# Nanobody substitutions against an Actinomycetota protein

The target was the pyridoxamine 5'-phosphate oxidase N-terminal domain-containing protein from Actinomycetota.

Target sequence: MTEADIARAILDENSFMTLATADASGTPWACPVWFATEDYHTLYWVSPPSARHSRNLAARPTVSIVVFDSTVRPNEGQAVYLMATAAQVPEADLERELAVYSRVSVRAGLGEWGLERVSGDARLRLYRATVTEHYILDPESPVETRIPVSP

Starting nanobody, numbered sequentially: QVQLQESGGGLVQAGGSLRLSCAASGTIFNILSSGWYRQAPGKEREFVATIYRNGRTDYADSVKGRFTISRDNAKNTVYLQMNSLKPEDTAVYYCAVKAELGPLSPGSRRYWGQGTQVTVSS

This is the structural model for those sequences.
Amino acid sequence: MTEADIARAILDENSFMTLATADASGTPWACPVWFATEDYHTLYWVSPPSARHSRNLAARPTVSIVVFDSTVRPNEGQAVYLMATAAQVPEADLERELAVYSRVSVRAGLGEWGLERVSGDARLRLYRATVTEHYILDPESPVETRIPVSP
Amino acid sequence: QVQLQESGGGLVQAGGSLRLSCAASGTIFNILSSGWYRQAPGKEREFVATIYRNGRTDYADSVKGRFTISRDNAKNTVYLQMNSLKPEDTAVYYCAVKAELGPLSPGSRRYWGQGTQVTVSS
């Protein structure tokens, strides 16, 4: 498997990502969210705008993300590390980008998502992370070293 | 509770073929991947092949071009077609399925079958 194959496998086999956000003063906050992606570069989730991670992103859109399988043995660990900017999906893009989230949701057996669930007086909104950097742990290194990959 | 049952193993001459099947039963929510691993005596279990929910497949270098993974979603069954078998393919073959725990439960779990013996004689 190539390094890009490793990154895709991790993103395909794990349904939750952990968002590392911070408030305006730099206080960190970690939150796992169920996510959807088709291209491994834009990741989607739904959350209330009132959630702490959502408020943090409104103030500071830069986010660090990790995706990994916590059930493996310590010496078998691998992860995808992402640097991204995140925001609520704007109204102009919402229908198109929600279709991606809805397709992944249906494939997962979780049901369709229509606009009524993420707009108006709905409590949830659609969020996106636009990834600028992907990394994995170097499979050839005896020490933890992150290497960039292009999935 | 998910249960995996492998079948199709056995004894075969070098150059021959076998098709392994793995049927999943029980309450299964959202399979993320289905795959095959193998373990020869005295060796660590090694990856063979995986098919992901989105249809993408991965293979170990040692089996590329000889083995093909496929699935039948209606039957919750994954298959491994093994062609051009070699004595070094002799191992216990394990089915593995990774699935989400439930619609309201975060997390996932990898489930393992009991294994089926494949023996390739020279």
């Amino acid at each position: 498997m190539t390094e890009a194959d490793i990154a895709r496998a991790i993103l395909d086999e794990n349904s939750f990502m952990t968002l590392a956000t911070a408030d305006a003063s730099g206080t960190p906050w970690a939150c796992p969210v169920w996510f959807a992606t088709e291209d491994y570069h834009t990741l989607y989730w739904v959350s209330p705008p009132s959630a702490r991670h959502s408020r943090n992103l409104a103030a500071r859109p830069t986010v660090s993300i990790v995706v990994f399988d916590s059930t493996v043995r310590p010496n078998e660990g691998q992860a995808v590390y992402l640097m991204a900017t995140a925001a609520q999906v704007p109204e102009a893009d919402l229908e198109r980008e929600l279709a991606v989230y809805s397709r992944v949701s249906v494939r997962a057996g979780l049901g369709e998502w229509g606009l009524e669930r993420v707009s108006g007086d709905a409590r949830l909104r659609l969020y996106r992370a636009t990834v600028t950097e992907h990394y994995i742990l170097d499979p050839e290194s005896p020490v933890e070293t992150r290497i960039p990959v292009s999935p | 509770q998910v249960q995996l049952q492998e079948s199709g193993g056995g004894l075969v001459q070098a150059g021959g073929s076998l098709r392994l099947s793995c049927a999943a039963s029980g309450t299964i929510f959202n399979i993320l991947s289905s795959g095959w691993y193998r373990q020869a005596p005295g060796k660590e279990r090694e990856f063979v092949a995986t098919i992901y929910r989105n249809g993408r497949t991965d293979y170990a270098d040692s089996v590329k071009g000889r083995f093909t993974i496929s699935r039948d979603n209606a039957k919750n069954t994954v298959y491994l077609q093994m062609n051009s078998l070699k004595p070094e393919d002799t191992a216990v073959y394990y089915c593995a399925v990774k699935a989400e725990l439930g619609p309201l439960s975060p997390g996932s779990r990898r489930y393992w079958g009991q294994g089926t013996q494949v023996t390739v004689s020279s």

All structures and changes in binding described here were predicted by computation, and none was measured.

Trial 1. R56T gave a far poorer predicted binder than the starting design, the initial baseline. In CDR2, Arg56 had formed a salt bridge with target Asp12 and lain against target Arg8 despite their like charges. The variant could not be placed confidently, perhaps because threonine lacks arginine's reach and its guanidinium group.

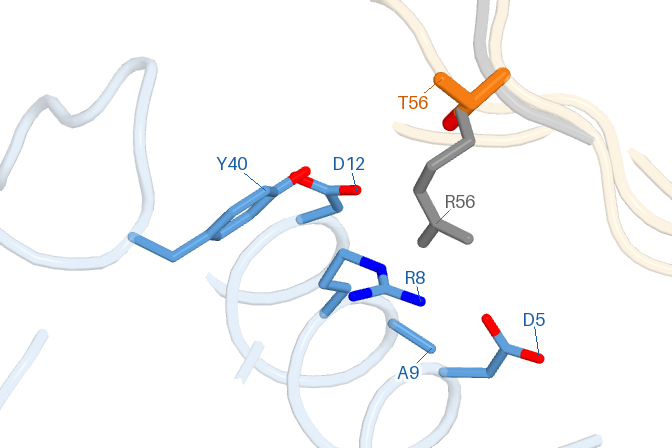
R56T overlaid on the baseline pose, with the old side chain gray, the new one orange, and target Arg8, Asp12 and Tyr40 among the residues in blue. Dashes in these pictures mark polar contacts in a single prediction; the text counts only contacts that most of the models share.

Trial 2. D58N was predicted to be strongly deleterious. Asp58 of CDR2 had touched target Met1 and sat near the like-charged target Asp5. A neutral amide might have eased that repulsion, yet no reliable pose emerged. The contacts did not explain the loss.

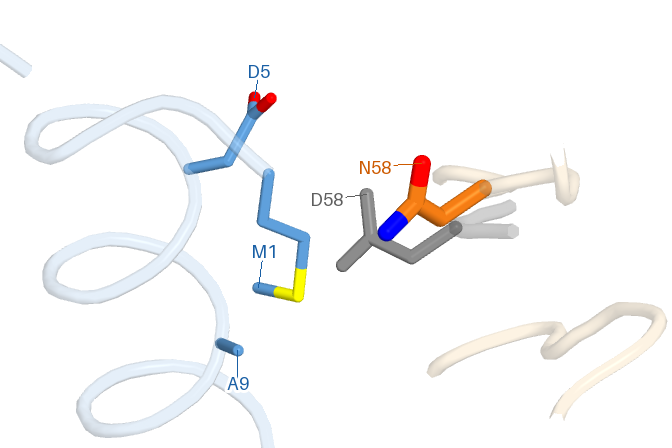
D58N beside target Met1, Asp5 and Ala9.

Trial 3. S33G+K98Y made the nanobody much less likely to bind, by the model. Ser33 in CDR1 had hydrogen-bonded to target Glu13. Lys98 in CDR3 had made hydrogen bonds to the target's Glu13 backbone and Asn14, and a salt bridge with its Asp69. Losing either the serine hydroxyl or the positive charge could explain why the variant had no dependable placement on this acidic patch.

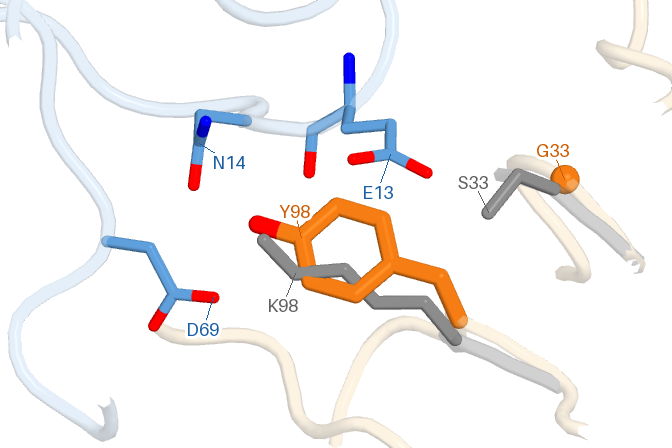
S33G+K98Y superimposed on the baseline pose, with target Glu13, Asn14 and Asp69.

Trial 4. S108A produced a better predicted binder and became the baseline. The binder's Ser108, in CDR3, had only grazed target Glu13 and Thr71, and alanine made similarly faint contact with target Asp69 and Thr71. The hydroxyl appeared dispensable, but these contacts gave no clear reason for the gain.

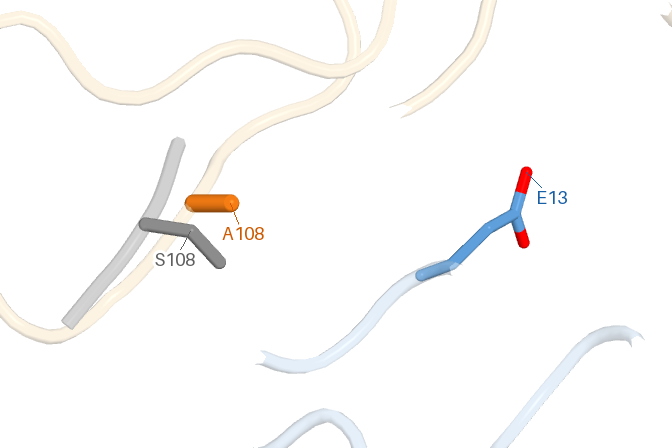
S108A near target Glu13.

Trial 5. With L32I+R56V, predicted binding was far poorer. Leu32 of CDR1 had rested against target Glu13, while the binder's Arg56 had a hydrogen bond to target Tyr40 in this baseline, alongside its Arg8 and Asp12 contacts. The variant's position was uncertain. Valine cannot replace those polar interactions, which may have been enough to cause the loss, so the effect of isoleucine remained unknown.

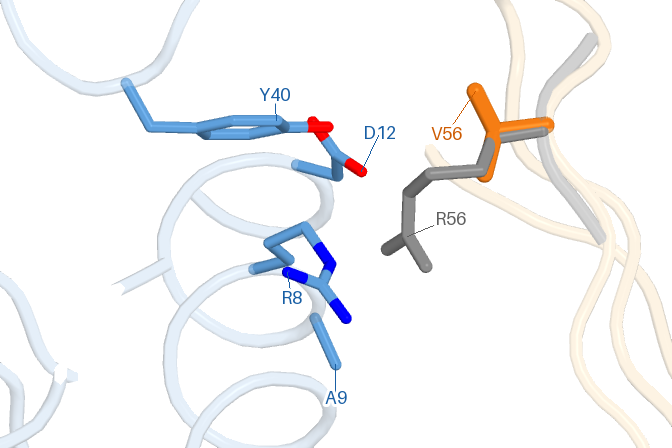
R56V laid onto the baseline pose, with target Arg8, Asp12 and Tyr40.

Trial 6. K98F was strongly deleterious in the prediction. A phenyl ring can supply neither the binder lysine's salt bridge to target Asp69 nor its hydrogen bonds to target Glu13 and Asn14, and no convincing complex formed in the model. Since the binder kept Ser33, replacing Lys98 was sufficient for a large loss.

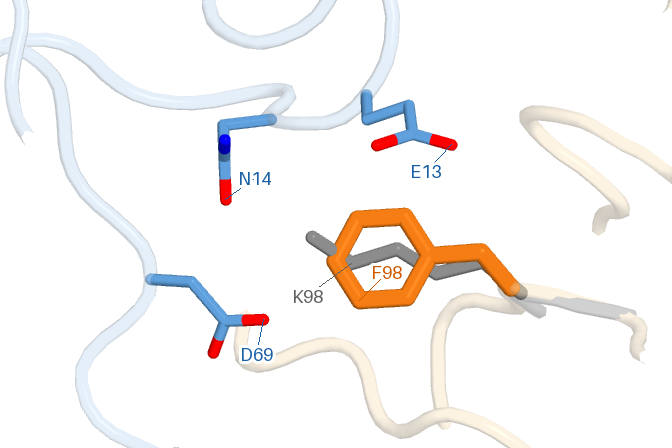
K98F overlaid on the baseline pose near target Glu13, Asn14 and Asp69.

Trial 7. R56S left the design far less likely to bind, by the model. The binder arginine's contacts with target Arg8, Asp12 and Tyr40 gave way to an unresolved pose. Serine is polar, but was probably too short to engage the same partners, and it cannot form a salt bridge.

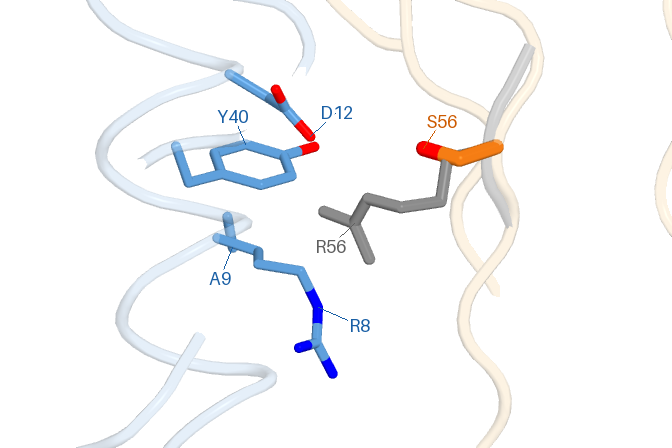
R56S placed on the baseline pose, with target Arg8, Asp12 and Tyr40.

Trial 8. R53E yielded a much poorer predicted binder. Arg53 of CDR2 had lain against the target helix at Arg107 and Ala108. Glutamate might seem a natural partner for target Arg107, but the variant found no trustworthy fit. The long arginine side chain may have mattered more for its packing than charge pairing would suggest.

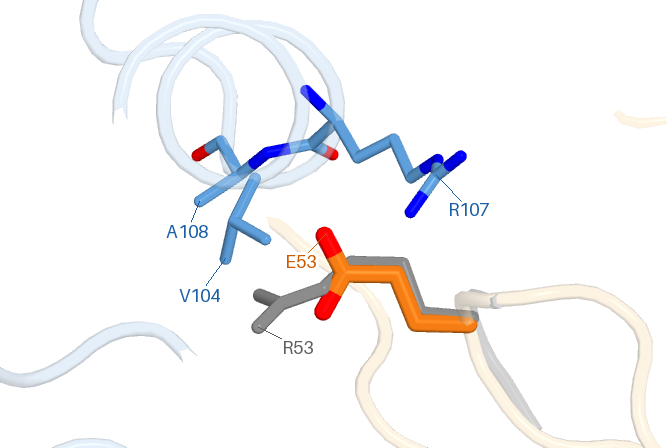
R53E superimposed on the baseline pose beside target Val104, Arg107 and Ala108.

Trial 9. F29Y was predicted to be deleterious, though less severely than the earlier losses. Phe29 in CDR1 had nestled against Gly109 and Leu110 of a target loop, whereas tyrosine kept no consistent contact. The added hydroxyl may have suited this nonpolar spot poorly.

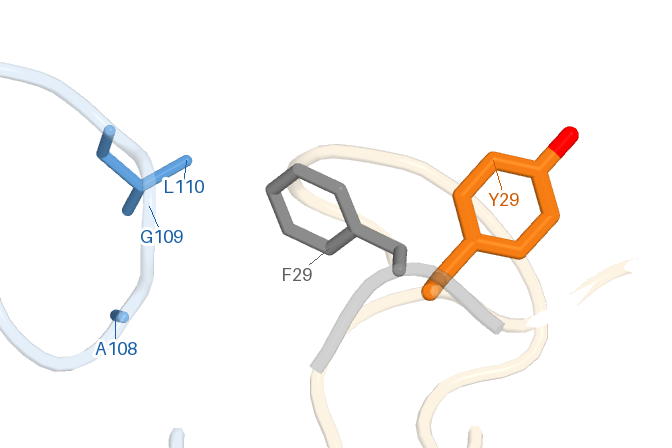
F29Y with target Ala108, Gly109 and Leu110.

Trial 10. By the model, L32E made binding much less likely. The binder's Leu32 had leaned on target Glu13, and the variant could not be positioned reliably. Putting a carboxylate beside that glutamate plausibly exchanged packing for repulsion.

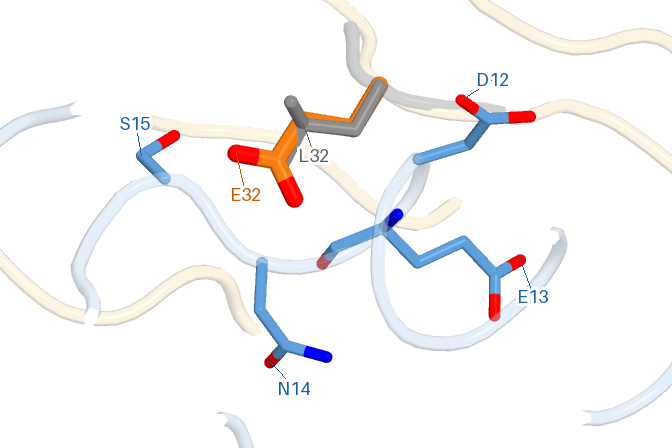
L32E laid onto the baseline pose, with target Asp12, Glu13, Asn14 and Ser15.

Trial 11. N30Q+R53L was a far poorer predicted binder. Asn30 of CDR1 had touched target Ala108, and the binder's Arg53 had met both Arg107 and Ala108 on that helix. The new pose was doubtful. Either the longer amide or the shorter, branched leucine could have spoiled the fit, and their effects could not be separated.

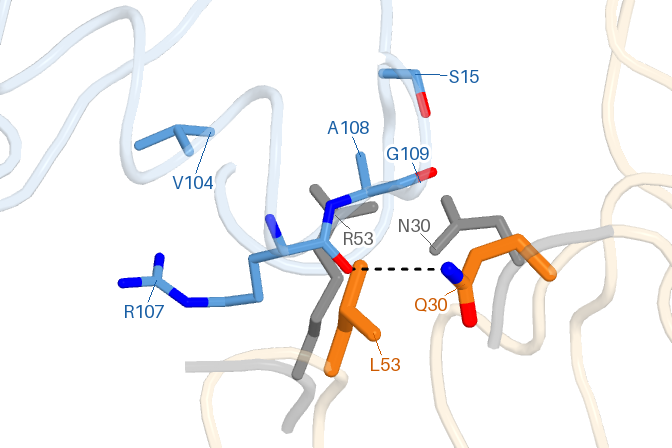
N30Q+R53L near target Ser15, Arg107 and Ala108.

Trial 12. L104G was predicted to be beneficial and joined S108A in the baseline. Neither leucine nor glycine at this CDR3 position held a lasting contact with the target. Glycine may have let the loop adopt a more favorable shape, but the contacts offered no explanation.

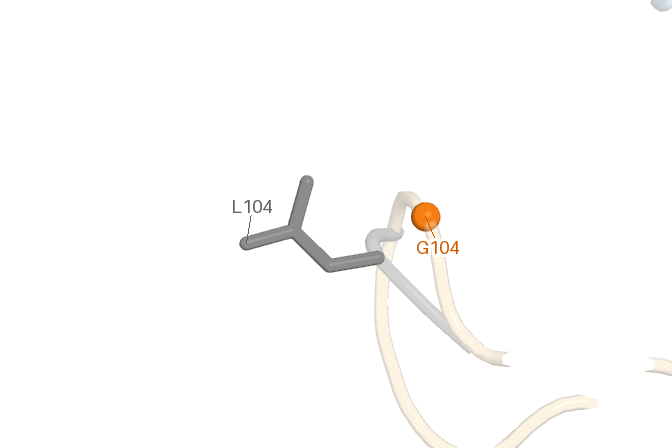
L104G, with no target residue close enough to draw.

Trial 13. N54I+D58E was strongly deleterious to predicted binding. Asn54 in CDR2 had hydrogen-bonded to target Asp12 and Tyr40, which an isoleucine side chain cannot do. Glutamate at binder position 58 kept the negative charge but lengthened a side chain that had sat by target Met1 and Asp5. Either change, or both, might explain the lack of a credible pose.

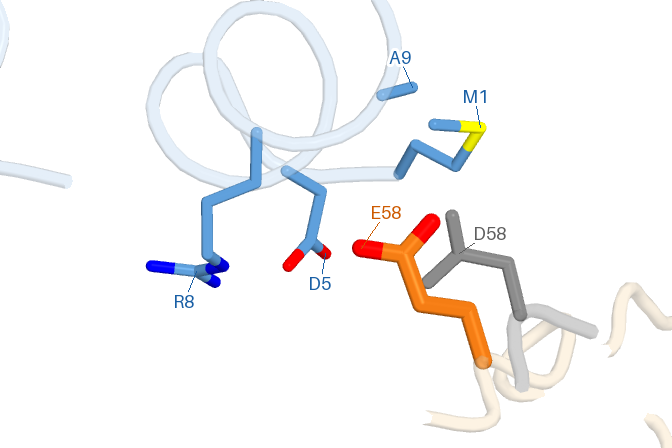
D58E beside target Met1, Asp5, Arg8 and Ala9.

Trial 14. R56K made the nanobody far less likely to bind, according to the model. Lysine retained the charge with which the binder's Arg56 had paired with target Asp12, yet the complex was poorly defined. Positive charge alone therefore seemed insufficient. Arginine's flat guanidinium can donate hydrogen bonds in several directions and stack against another arginine, which may have suited target Asp12 and Arg8.

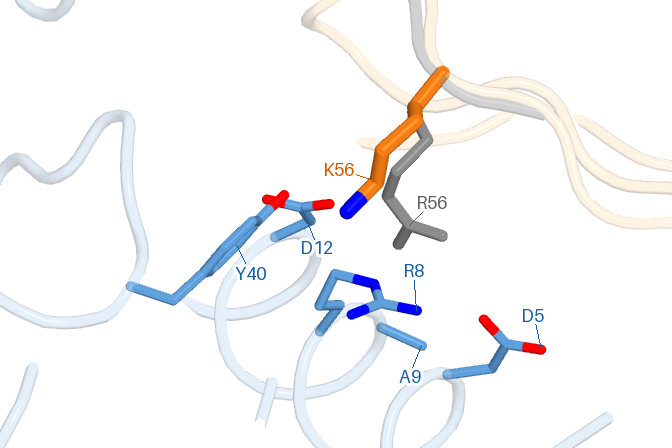
R56K overlaid on the baseline pose, with target Arg8, Asp12 and Tyr40.

Trial 15. I28L+Y59F gave a better predicted binder, and both substitutions entered the baseline. Neither position 28 in CDR1 nor position 59 in CDR2 contacted the target consistently, before or after. An indirect effect on the neighboring binder residues Phe29 or Asp58 was conceivable, but the contacts did not account for the gain.

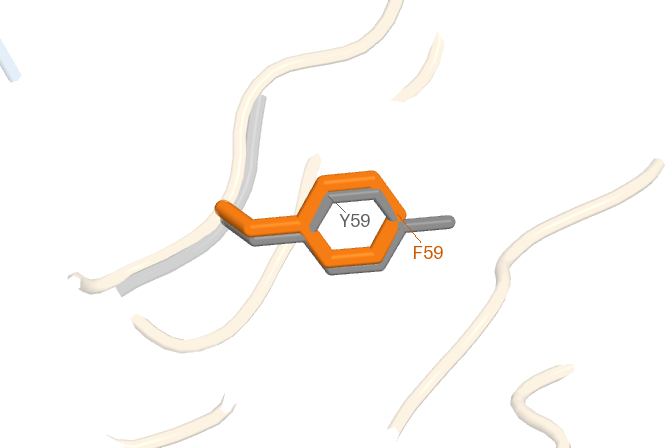
Y59F, with no target residue within drawing distance.

Trial 16. L28I was predicted to be neutral, so the baseline kept Leu28. Neither side chain engaged the target steadily. Because this reversal left the binder's Phe59 in place at no clear cost, Y59F was the likelier source of the preceding gain.

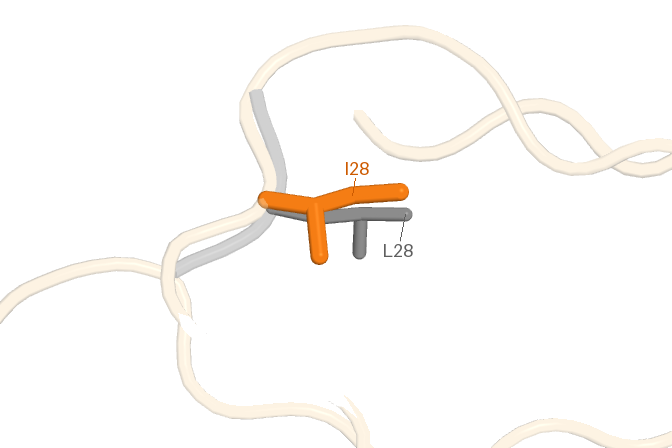
L28I, with no target residue near enough to show.

The best design carried I28L+Y59F+L104G+S108A. It was a far better predicted binder than the start, although its modelled interface was only moderately confident.

Final sequence: QVQLQESGGGLVQAGGSLRLSCAASGTLFNILSSGWYRQAPGKEREFVATIYRNGRTDFADSVKGRFTISRDNAKNTVYLQMNSLKPEDTAVYYCAVKAELGPGSPGARRYWGQGTQVTVSS

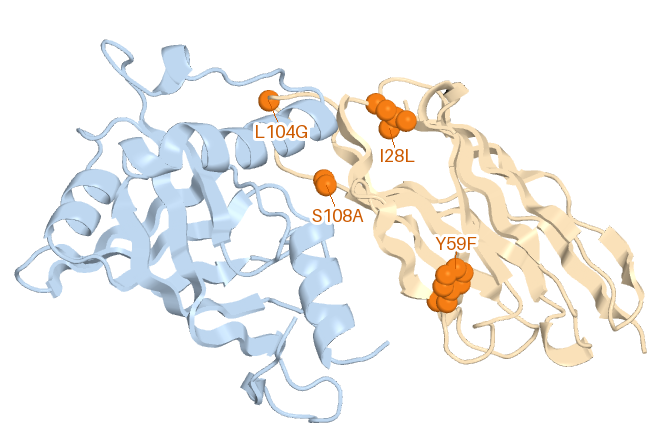
The whole final complex, with the target pale blue, the binder pale orange and the side chains that differ from the start as orange spheres.

Against this target, the predictions favored a binder that met the acidic Asp12, Glu13 and Asp69 with positive charges and hydrogen-bond donors. In CDR2, that meant arginine specifically at position 56, with Asn54 alongside it, both engaging target Asp12 and Tyr40. In CDR3, it meant lysine at position 98 for target Glu13, Asn14 and Asp69. The binder's Leu32 and Ser33 added packing and a hydrogen bond at target Glu13. Its Arg53, Asn30 and nonpolar Phe29 covered the target stretch from Arg107 to Leu110, and aspartate remained preferred at binder position 58 despite a nearby like charge. The binder's Phe47, Tyr52, Glu100 and Arg110 also made contacts but were never varied.

The predictions disfavored shorter side chains or even lysine at binder position 56, aromatic rings at 98, glutamate at 32 or 53, asparagine at 58 and an added hydroxyl at 29. Every trial that altered an established contact lowered predicted binding. What they favored was keeping those contacts and trimming side chains that had little or no contact with the target, as with the binder's Ala108, Gly104 and probably Phe59.